Recognition of a VanZ family protein by a nanobody

A surface that mixes aromatic rings with lysine and arginine poses a problem for a binder, which must cover nonpolar groups without stranding the charges beside them. The site on this VanZ family protein was such a surface, spread over helices and loops. Structures and outcomes were all computed, so every statement about binding rests on a predicted interface and not on an experiment.

Target sequence: MKKMVWTTLPFLYMIAIWLMSSHPADAVVSDRILSGVVKDSLHIVEFALLYALFVMALRAHGHFTGRTNFVVAIVASLYGIVDEFHQSFVPSRSSSIIDVVKDVTGVFILYYFVDRQFFKRTSD

Starting nanobody: QVQLQESGGGLVQAGGSLRLSCAASGSTDYPGNTTWYRQAPGKQREWVATMYGDLDPDYASSVEGRFTLSRDNAKNTVYLQMNSLKPEDTAVYYCNLDLGDDDYWGQGTQVTVSS

Computed backbone of the complex, before any changes:
Amino acid sequence: MKKMVWTTLPFLYMIAIWLMSSHPADAVVSDRILSGVVKDSLHIVEFALLYALFVMALRAHGHFTGRTNFVVAIVASLYGIVDEFHQSFVPSRSSSIIDVVKDVTGVFILYYFVDRQFFKRTSD
Amino acid sequence: QVQLQESGGGLVQAGGSLRLSCAASGSTDYPGNTTWYRQAPGKQREWVATMYGDLDPDYASSVEGRFTLSRDNAKNTVYLQMNSLKPEDTAVYYCNLDLGDDDYWGQGTQVTVSS
């Protein structure tokens, strides 16, 4: 049960991201200045969370290593890039190179801390 | 280089306990990540548990609640405490030490649980 839950969460989250990106933004947050700050913050966190969910899936199966950690960071980043490209075809949605940078930056900031916490040697 | 020595295996009756040790020797003080695997005759190698440096371990669902990993950093040794042993736990147990760029394996220790 617990193993199955952790295995499915990243894929359910990917579906949710894709569905949200497929709809115009008018159903989510108003046009106030606060909504702009929320949108910027979501880019940094959104795909970092996807990466974290992949890490938890790997841990549930005993497959979490330094190599697989890097692989899922790349996978989460690539999904963010694909999702931004997808948004360029959705009416009233915008995408930009800066949004891609935010997506990837969020993943690799978290990757840096996870990598250090789980896999870096304490060196002299 | 780093060398691993498993010990603590043996014959025990069902419901009993054993403590396996994975002692690292060589030129490194790095904690690394220690993983225990087991392999019963005619079966594929099975993940048992992983200790990520000093972090809380992960356990396979088949052993969770019965097996506990711990570490003695002064001795560079990781222990696998196996309680409530079942005949299904009978296997050769191997430890693996992953230091990032390289990993190392012990030769294994036999655990036999009689009914």

Residues were numbered sequentially along each chain, without an antibody numbering scheme. In the starting model, binder Tyr52 and Leu55 of CDR2 rested on target Phe118, and framework Trp47 lay against target His61 and Gly62. Binder Asp58 and Glu64 formed salt bridges with target Arg59 and Lys2, respectively. Each variant was built on the best design so far, called the template, and compared with it.

The first variant combined N33Q and D54R. Binder Asn33 had hydrogen-bonded to the backbone of target Phe118, while Asp54 had no steady partner. Given these changes, the binder was predicted to bind better, and both entered the template. In a shifted pose, Gln33 bonded to the backbone of target Phe64 and touched Phe119. Binder Arg54 lay along target Gln117, Arg121 and Thr122, making backbone-to-backbone hydrogen bonds with the first two. The longer side chains probably reached more of the site, although their contributions could not be separated.

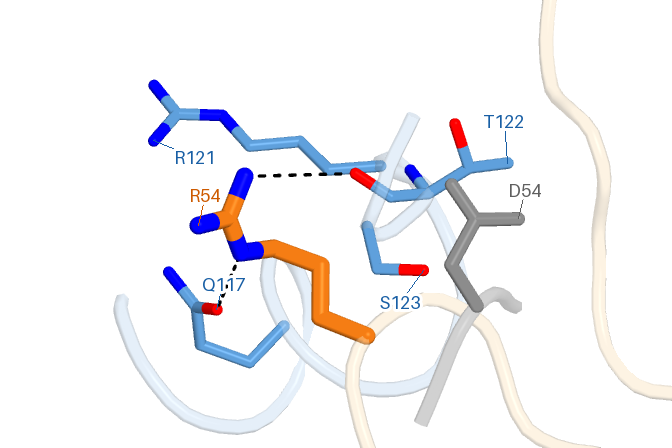
D54R in superposed models near target Gln117, Arg121 and Thr122, with the old side chain gray, the new one orange and target residues blue. Here and below, any dashes link polar atoms that lie close in one sampled model; the text goes by what most predictions agree on, which may be fewer bonds.

P31R, Y52H and D58R came next. Binder Pro31 had touched target Lys120, Arg121 and Thr122, Tyr52 had rested on Arg59 and Phe118, and Asp58 had paired with Arg59. The predicted effect was a large impairment. Arg31 found a salt bridge with target Asp124 and His52 retained Phe118, but Arg58 brought its positive charge beside target Arg59. That repulsion plausibly contributed, as did lost backbone bonds to target Gln117, Phe118 and Phe119.

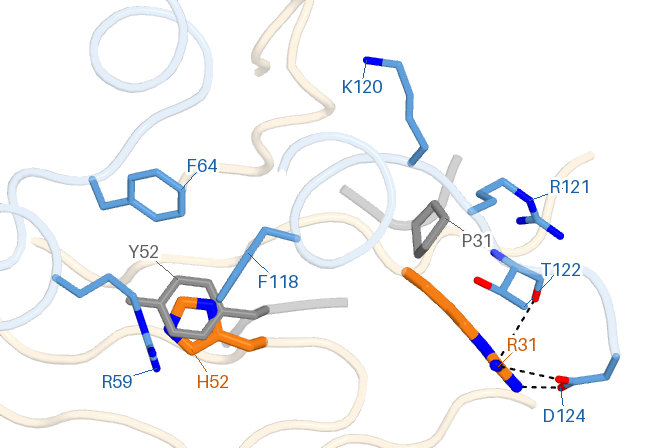
P31R and Y52H with target Arg59, Phe118, Arg121 and Asp124.

Y52D and D56F replaced the binder's tyrosine against target Arg59 and Phe118, and an aspartate that only grazed Arg59. The bottom line was much poorer predicted binding. No reliable pose emerged, so there were no contacts to interpret, though a small carboxylate would be a poor substitute for a ring beside phenylalanine.

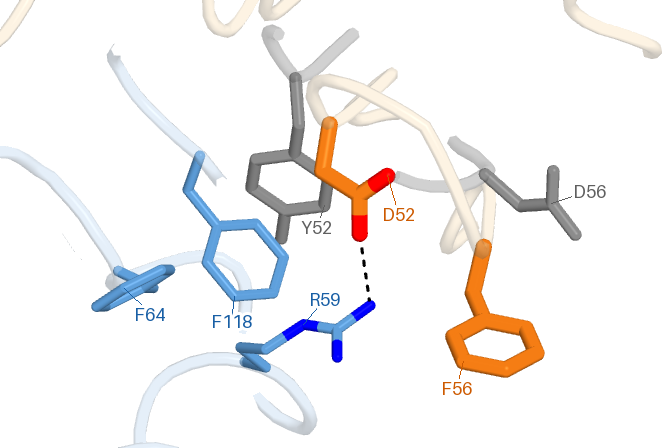
Y52D and D56F near target Arg59, Phe64 and Phe118.

G32I and D56N altered binder Gly32, whose backbone bonded to that of target Phe119, and again the peripheral Asp56. With these changes, the binder was expected to bind about as before, and the template was kept. The pose moved, Ile32 and binder Tyr30 settled against target Arg121, and Asn56 had no lasting contact. The new packing may have offset what was lost.

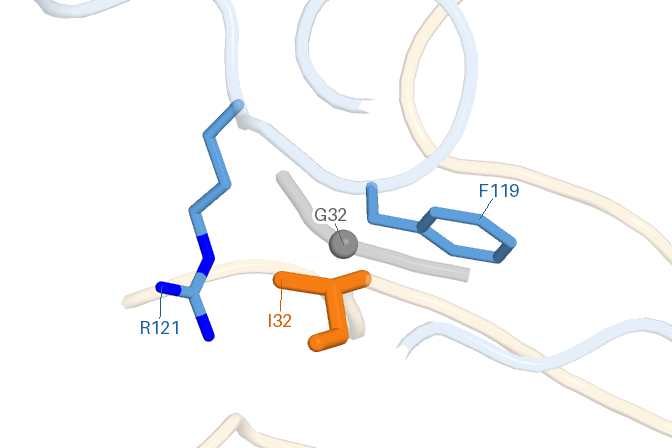
G32I beside target Phe119 and Arg121.

G53S and D58H changed binder Gly53, backbone-bonded to target Phe118, and the aspartate paired with target Arg59. A severe impairment was predicted. Ser53 kept its backbone bond and added contacts with target Phe118, Phe119 and Lys120, whereas His58 offered only a hydrogen bond to the Arg59 backbone. The missing salt bridge was a likely cost, along with the bond lost between binder Gly32 and target Phe119.

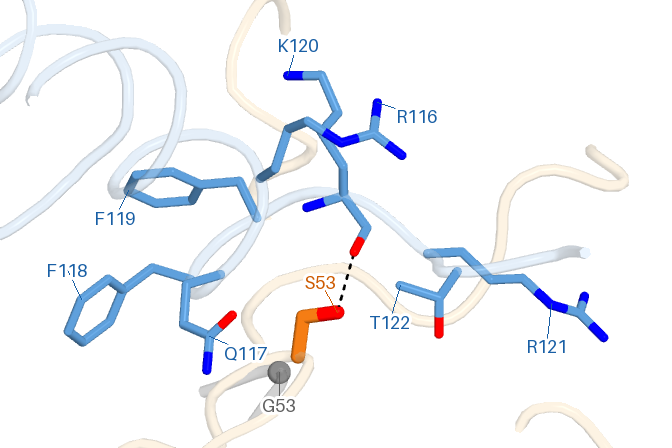
G53S with target Phe118, Phe119 and Lys120.

Y52I, R54S and L55I all fell in CDR2. Binder Tyr52 and Leu55 had both touched target Phe118, and Arg54 had lain along Gln117, Arg121 and Thr122. The computed result was far weaker binding. The model could not place the nanobody with confidence. Losing the ring and the long arginine together may have removed too much contact surface.

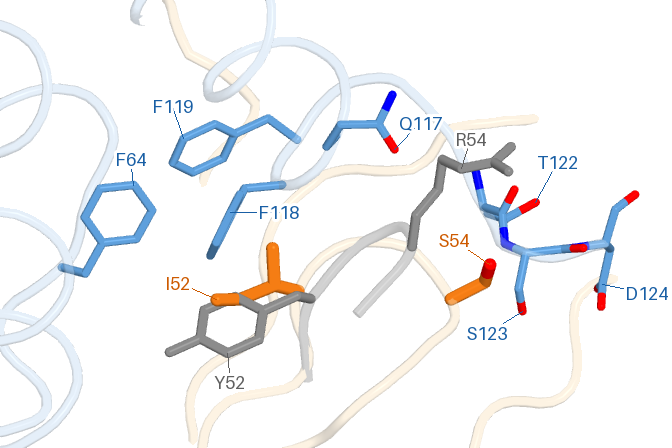
R54S and Y52I in superposed models near target Phe64, Gln117, Phe118 and Thr122.

G32E and R54N replaced two binder residues that bonded to target backbone, Gly32 at Phe119 and Arg54 at Gln117 and Arg121. So altered, the binder was predicted to bind worse. In a shifted pose, Glu32 touched target Phe119 without the backbone bond, while Asn54 bonded to Gln117, Lys120 and Thr122. Both Asn54 and binder Pro31 were out of contact with target Arg121, and the new polar bonds apparently did not compensate.

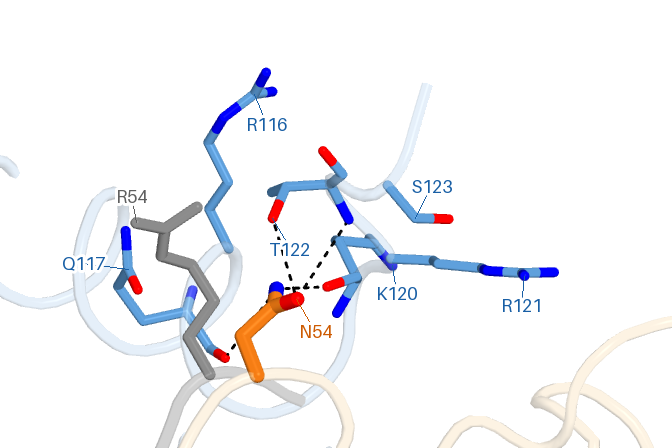
R54N with target Gln117, Lys120, Arg121 and Thr122.

Y30H and D58G changed binder Tyr30, which leaned on target Lys120, and the partner of target Arg59. The prediction was a probable impairment. His30 bonded to the backbone of target Phe119, Lys120 and Arg121, but Gly58 made no steady contact, and backbone bonds from binder Gly32, Gly53 and Arg54 disappeared. The histidine's gains seemed too small to replace these and the salt bridge.

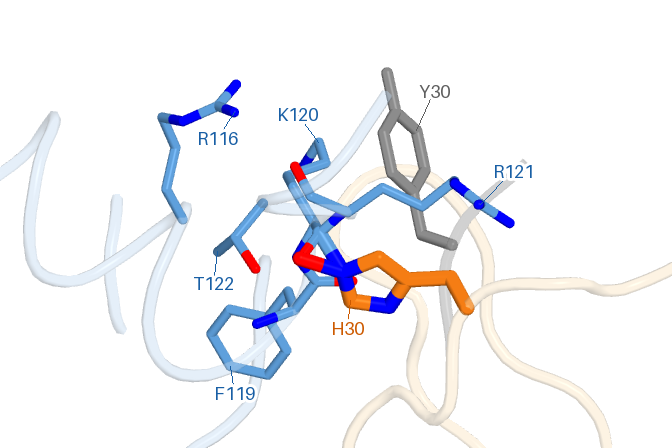
Y30H beside target Phe119, Lys120 and Arg121.

Y30D and Y52R exchanged two binder tyrosines, one on target Lys120 and the other on Arg59 and Phe118, for charged residues. The bottom line was a steep fall in predicted binding. No credible pose was obtained, leaving the cause uncertain, although an arginine near target Arg59 could have been repelled.

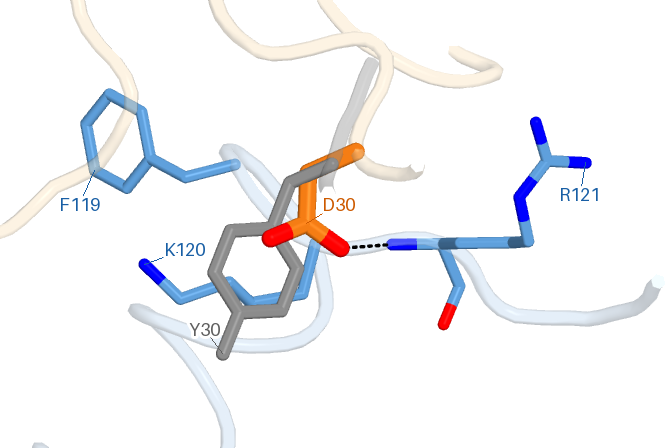
Y30D near target Phe119, Lys120 and Arg121.

G53N, D58T and L99Y were made together. Binder Gly53 had bonded to the backbone of target Phe118, Asp58 had paired with Arg59, and the backbone of Leu99 in CDR3 had bonded to Lys120. With these changes, the binder was expected to bind less well. Tyr99 kept its bond and reached target Arg121, but Asn53 and Thr58 only brushed the target. Two specific polar interactions had given way to glancing contacts, which probably outweighed the gain.

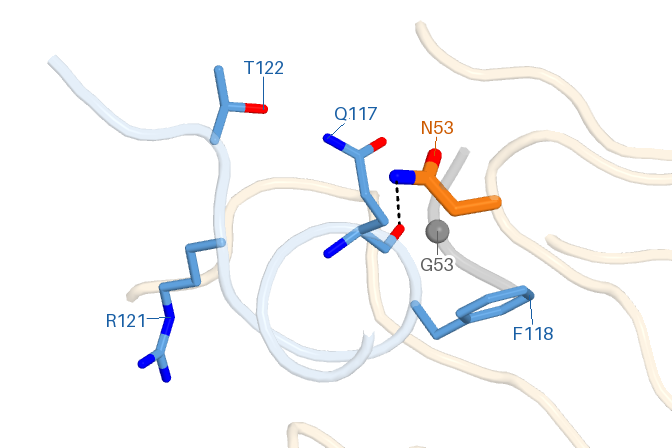
G53N near target Gln117 and Phe118.

Y30H, P31I and Y52R altered binder Tyr30 and Pro31, which together covered target Lys120 to Thr122, and the tyrosine on target Arg59 and Phe118. A large impairment was computed. His30 had no stable partner this time, and Ile31 hardly reached the target. Arg52 still touched target Phe118 but sat close to Arg59, suggesting that repulsion compounded the lost CDR1 packing.

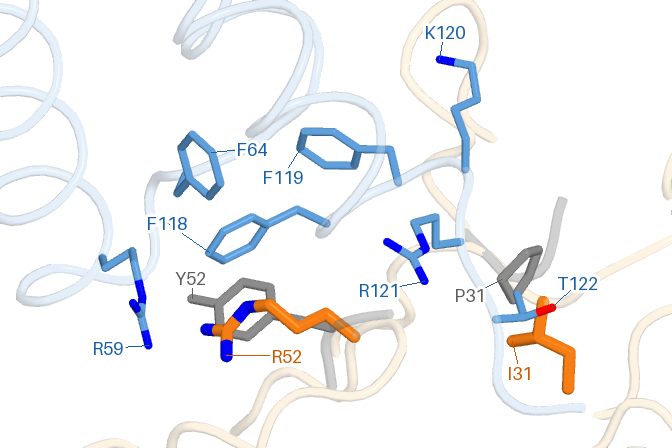
Y52R and P31I with target Arg59, Phe118, Arg121 and Thr122.

P31L, G53R and D98G changed the binder's proline on target Lys120 to Thr122, its glycine bonded to Phe118, and Asp98, which touched Phe119 and bonded to the Gly66 backbone. The net result was poorer predicted binding. The pose shifted, and neither Leu31 nor Gly98 held a contact. Arg53 kept the backbone bond and lay on target Phe119 and Lys120, but approached the like charge of Arg121. Either the lost contacts or that repulsion could have been responsible.

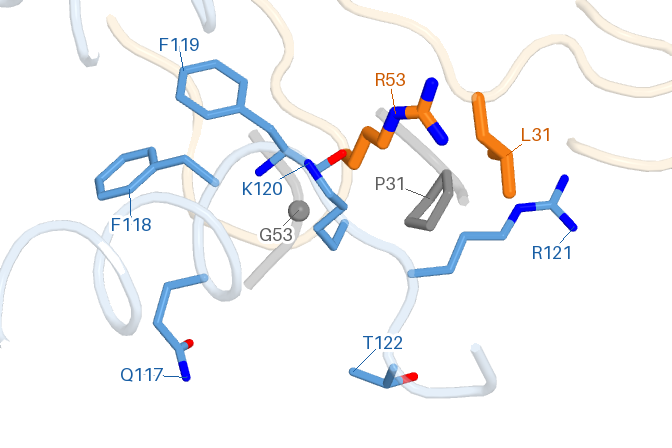
G53R and P31L with target Phe118, Phe119, Lys120 and Arg121.

P31R, G53P and L55G replaced the same proline and glycine, along with binder Leu55, which rested on target Phe118. Given this combination, the binder was predicted to bind better, and the variant became the template. In the new pose, Arg31 formed a salt bridge with target Asp124 despite lying against Arg121. Pro53 met target Phe119, Gly55 only skimmed Gln117, and binder Arg54 now bonded to the Phe118 backbone. Binder Tyr52 gained target Phe64, and Trp47 gained Ala60. A rigid proline and a flexible glycine may together have reseated CDR2, but no change was tested alone.

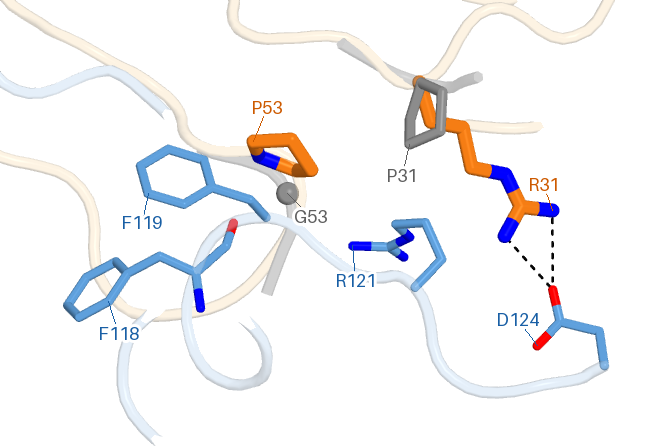
P31R and G53P in superposed models with target Phe118, Phe119, Arg121 and Asp124.

Q33H and G55N changed binder Gln33, which touched target Thr65 and bonded to the Phe64 backbone, and the glycine near target Gln117. The model indicated a probable impairment. His33 lay on target Thr65 and Phe119 without the hydrogen bond, and Asn55 touched Phe118, while binder Arg54 lost its hold on that residue. The added packing apparently did not repay the lost bonds to target backbone.

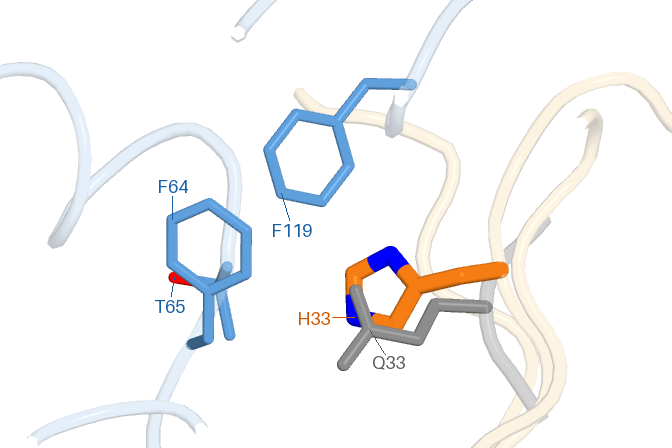
Q33H with target Phe64, Thr65 and Phe119.

T28G, G32Y and D56L involved binder Thr28 and Gly32, which had no steady contacts in this template, and Asp56, which grazed target Arg59 and Phe118. Predicted binding was essentially unaffected, and the changes were not retained. Gly28 and Tyr32 remained unengaged and Leu56 stayed marginal, as expected of positions outside the core of the interface.

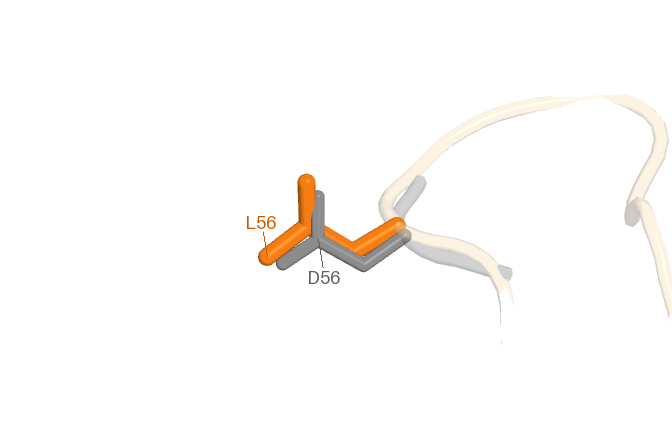
D56L, with no target residue close enough to be drawn.

Y52T, P53S and G100H replaced binder Tyr52, set against target Phe64, Phe118 and Phe119, Pro53 on Phe119, and Gly100, whose backbone bonded to target Arg67. With these changes, the binder was predicted to bind far worse. No dependable pose was found. Removing two rings from the phenylalanine cluster was a plausible cause, but the histidine could not be excluded.

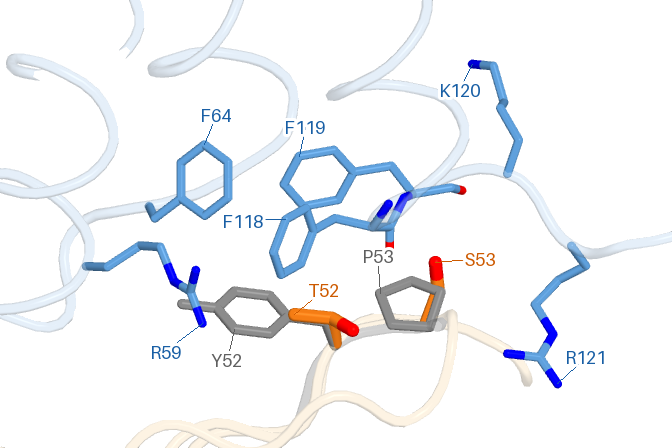
Y52T and P53S in superposed models near target Phe64, Phe118 and Phe119.

The best design overall carried P31R, N33Q, G53P, D54R and L55G. It was predicted to bind better than the starting nanobody, and its modelled interface was moderately confident.

Final nanobody: QVQLQESGGGLVQAGGSLRLSCAASGSTDYRGQTTWYRQAPGKQREWVATMYPRGDPDYASSVEGRFTLSRDNAKNTVYLQMNSLKPEDTAVYYCNLDLGDDDYWGQGTQVTVSS

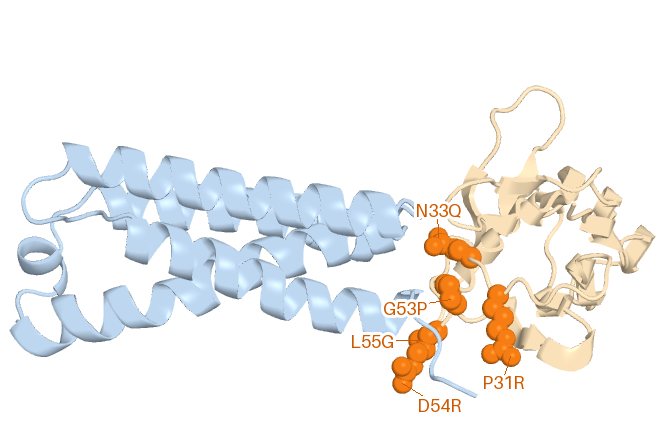
The final complex, with the target pale blue, the binder pale orange and side chains that differ from the start as orange spheres.

The predictions favored a binder that covered target Phe64, Phe118 and Phe119 with Tyr52 and Pro53, while Trp47 lay on target Ala60 to Gly62. Around this core they favored hydrogen bonds to target backbone, from the glutamine at binder position 33 and the main chain of Arg54, with glycine at 55 in the best combination. The preferred charges were binder Asp58 against target Arg59, Glu64 against Lys2, and Arg31 against Asp124, although Arg31 also appeared in a much poorer variant. Binder positions 28, 32 and 56 tolerated some substitutions without evident gain. Since changes always came in groups, the firmest lessons were those that recurred: every variant lacking Tyr52 was predicted to be far worse, and every one lacking Asp58 worse or far worse. The predictions thus favored keeping that ring and that carboxylate, avoiding positive charge beside target Arg59, and not trading backbone hydrogen bonds for scattered new contacts.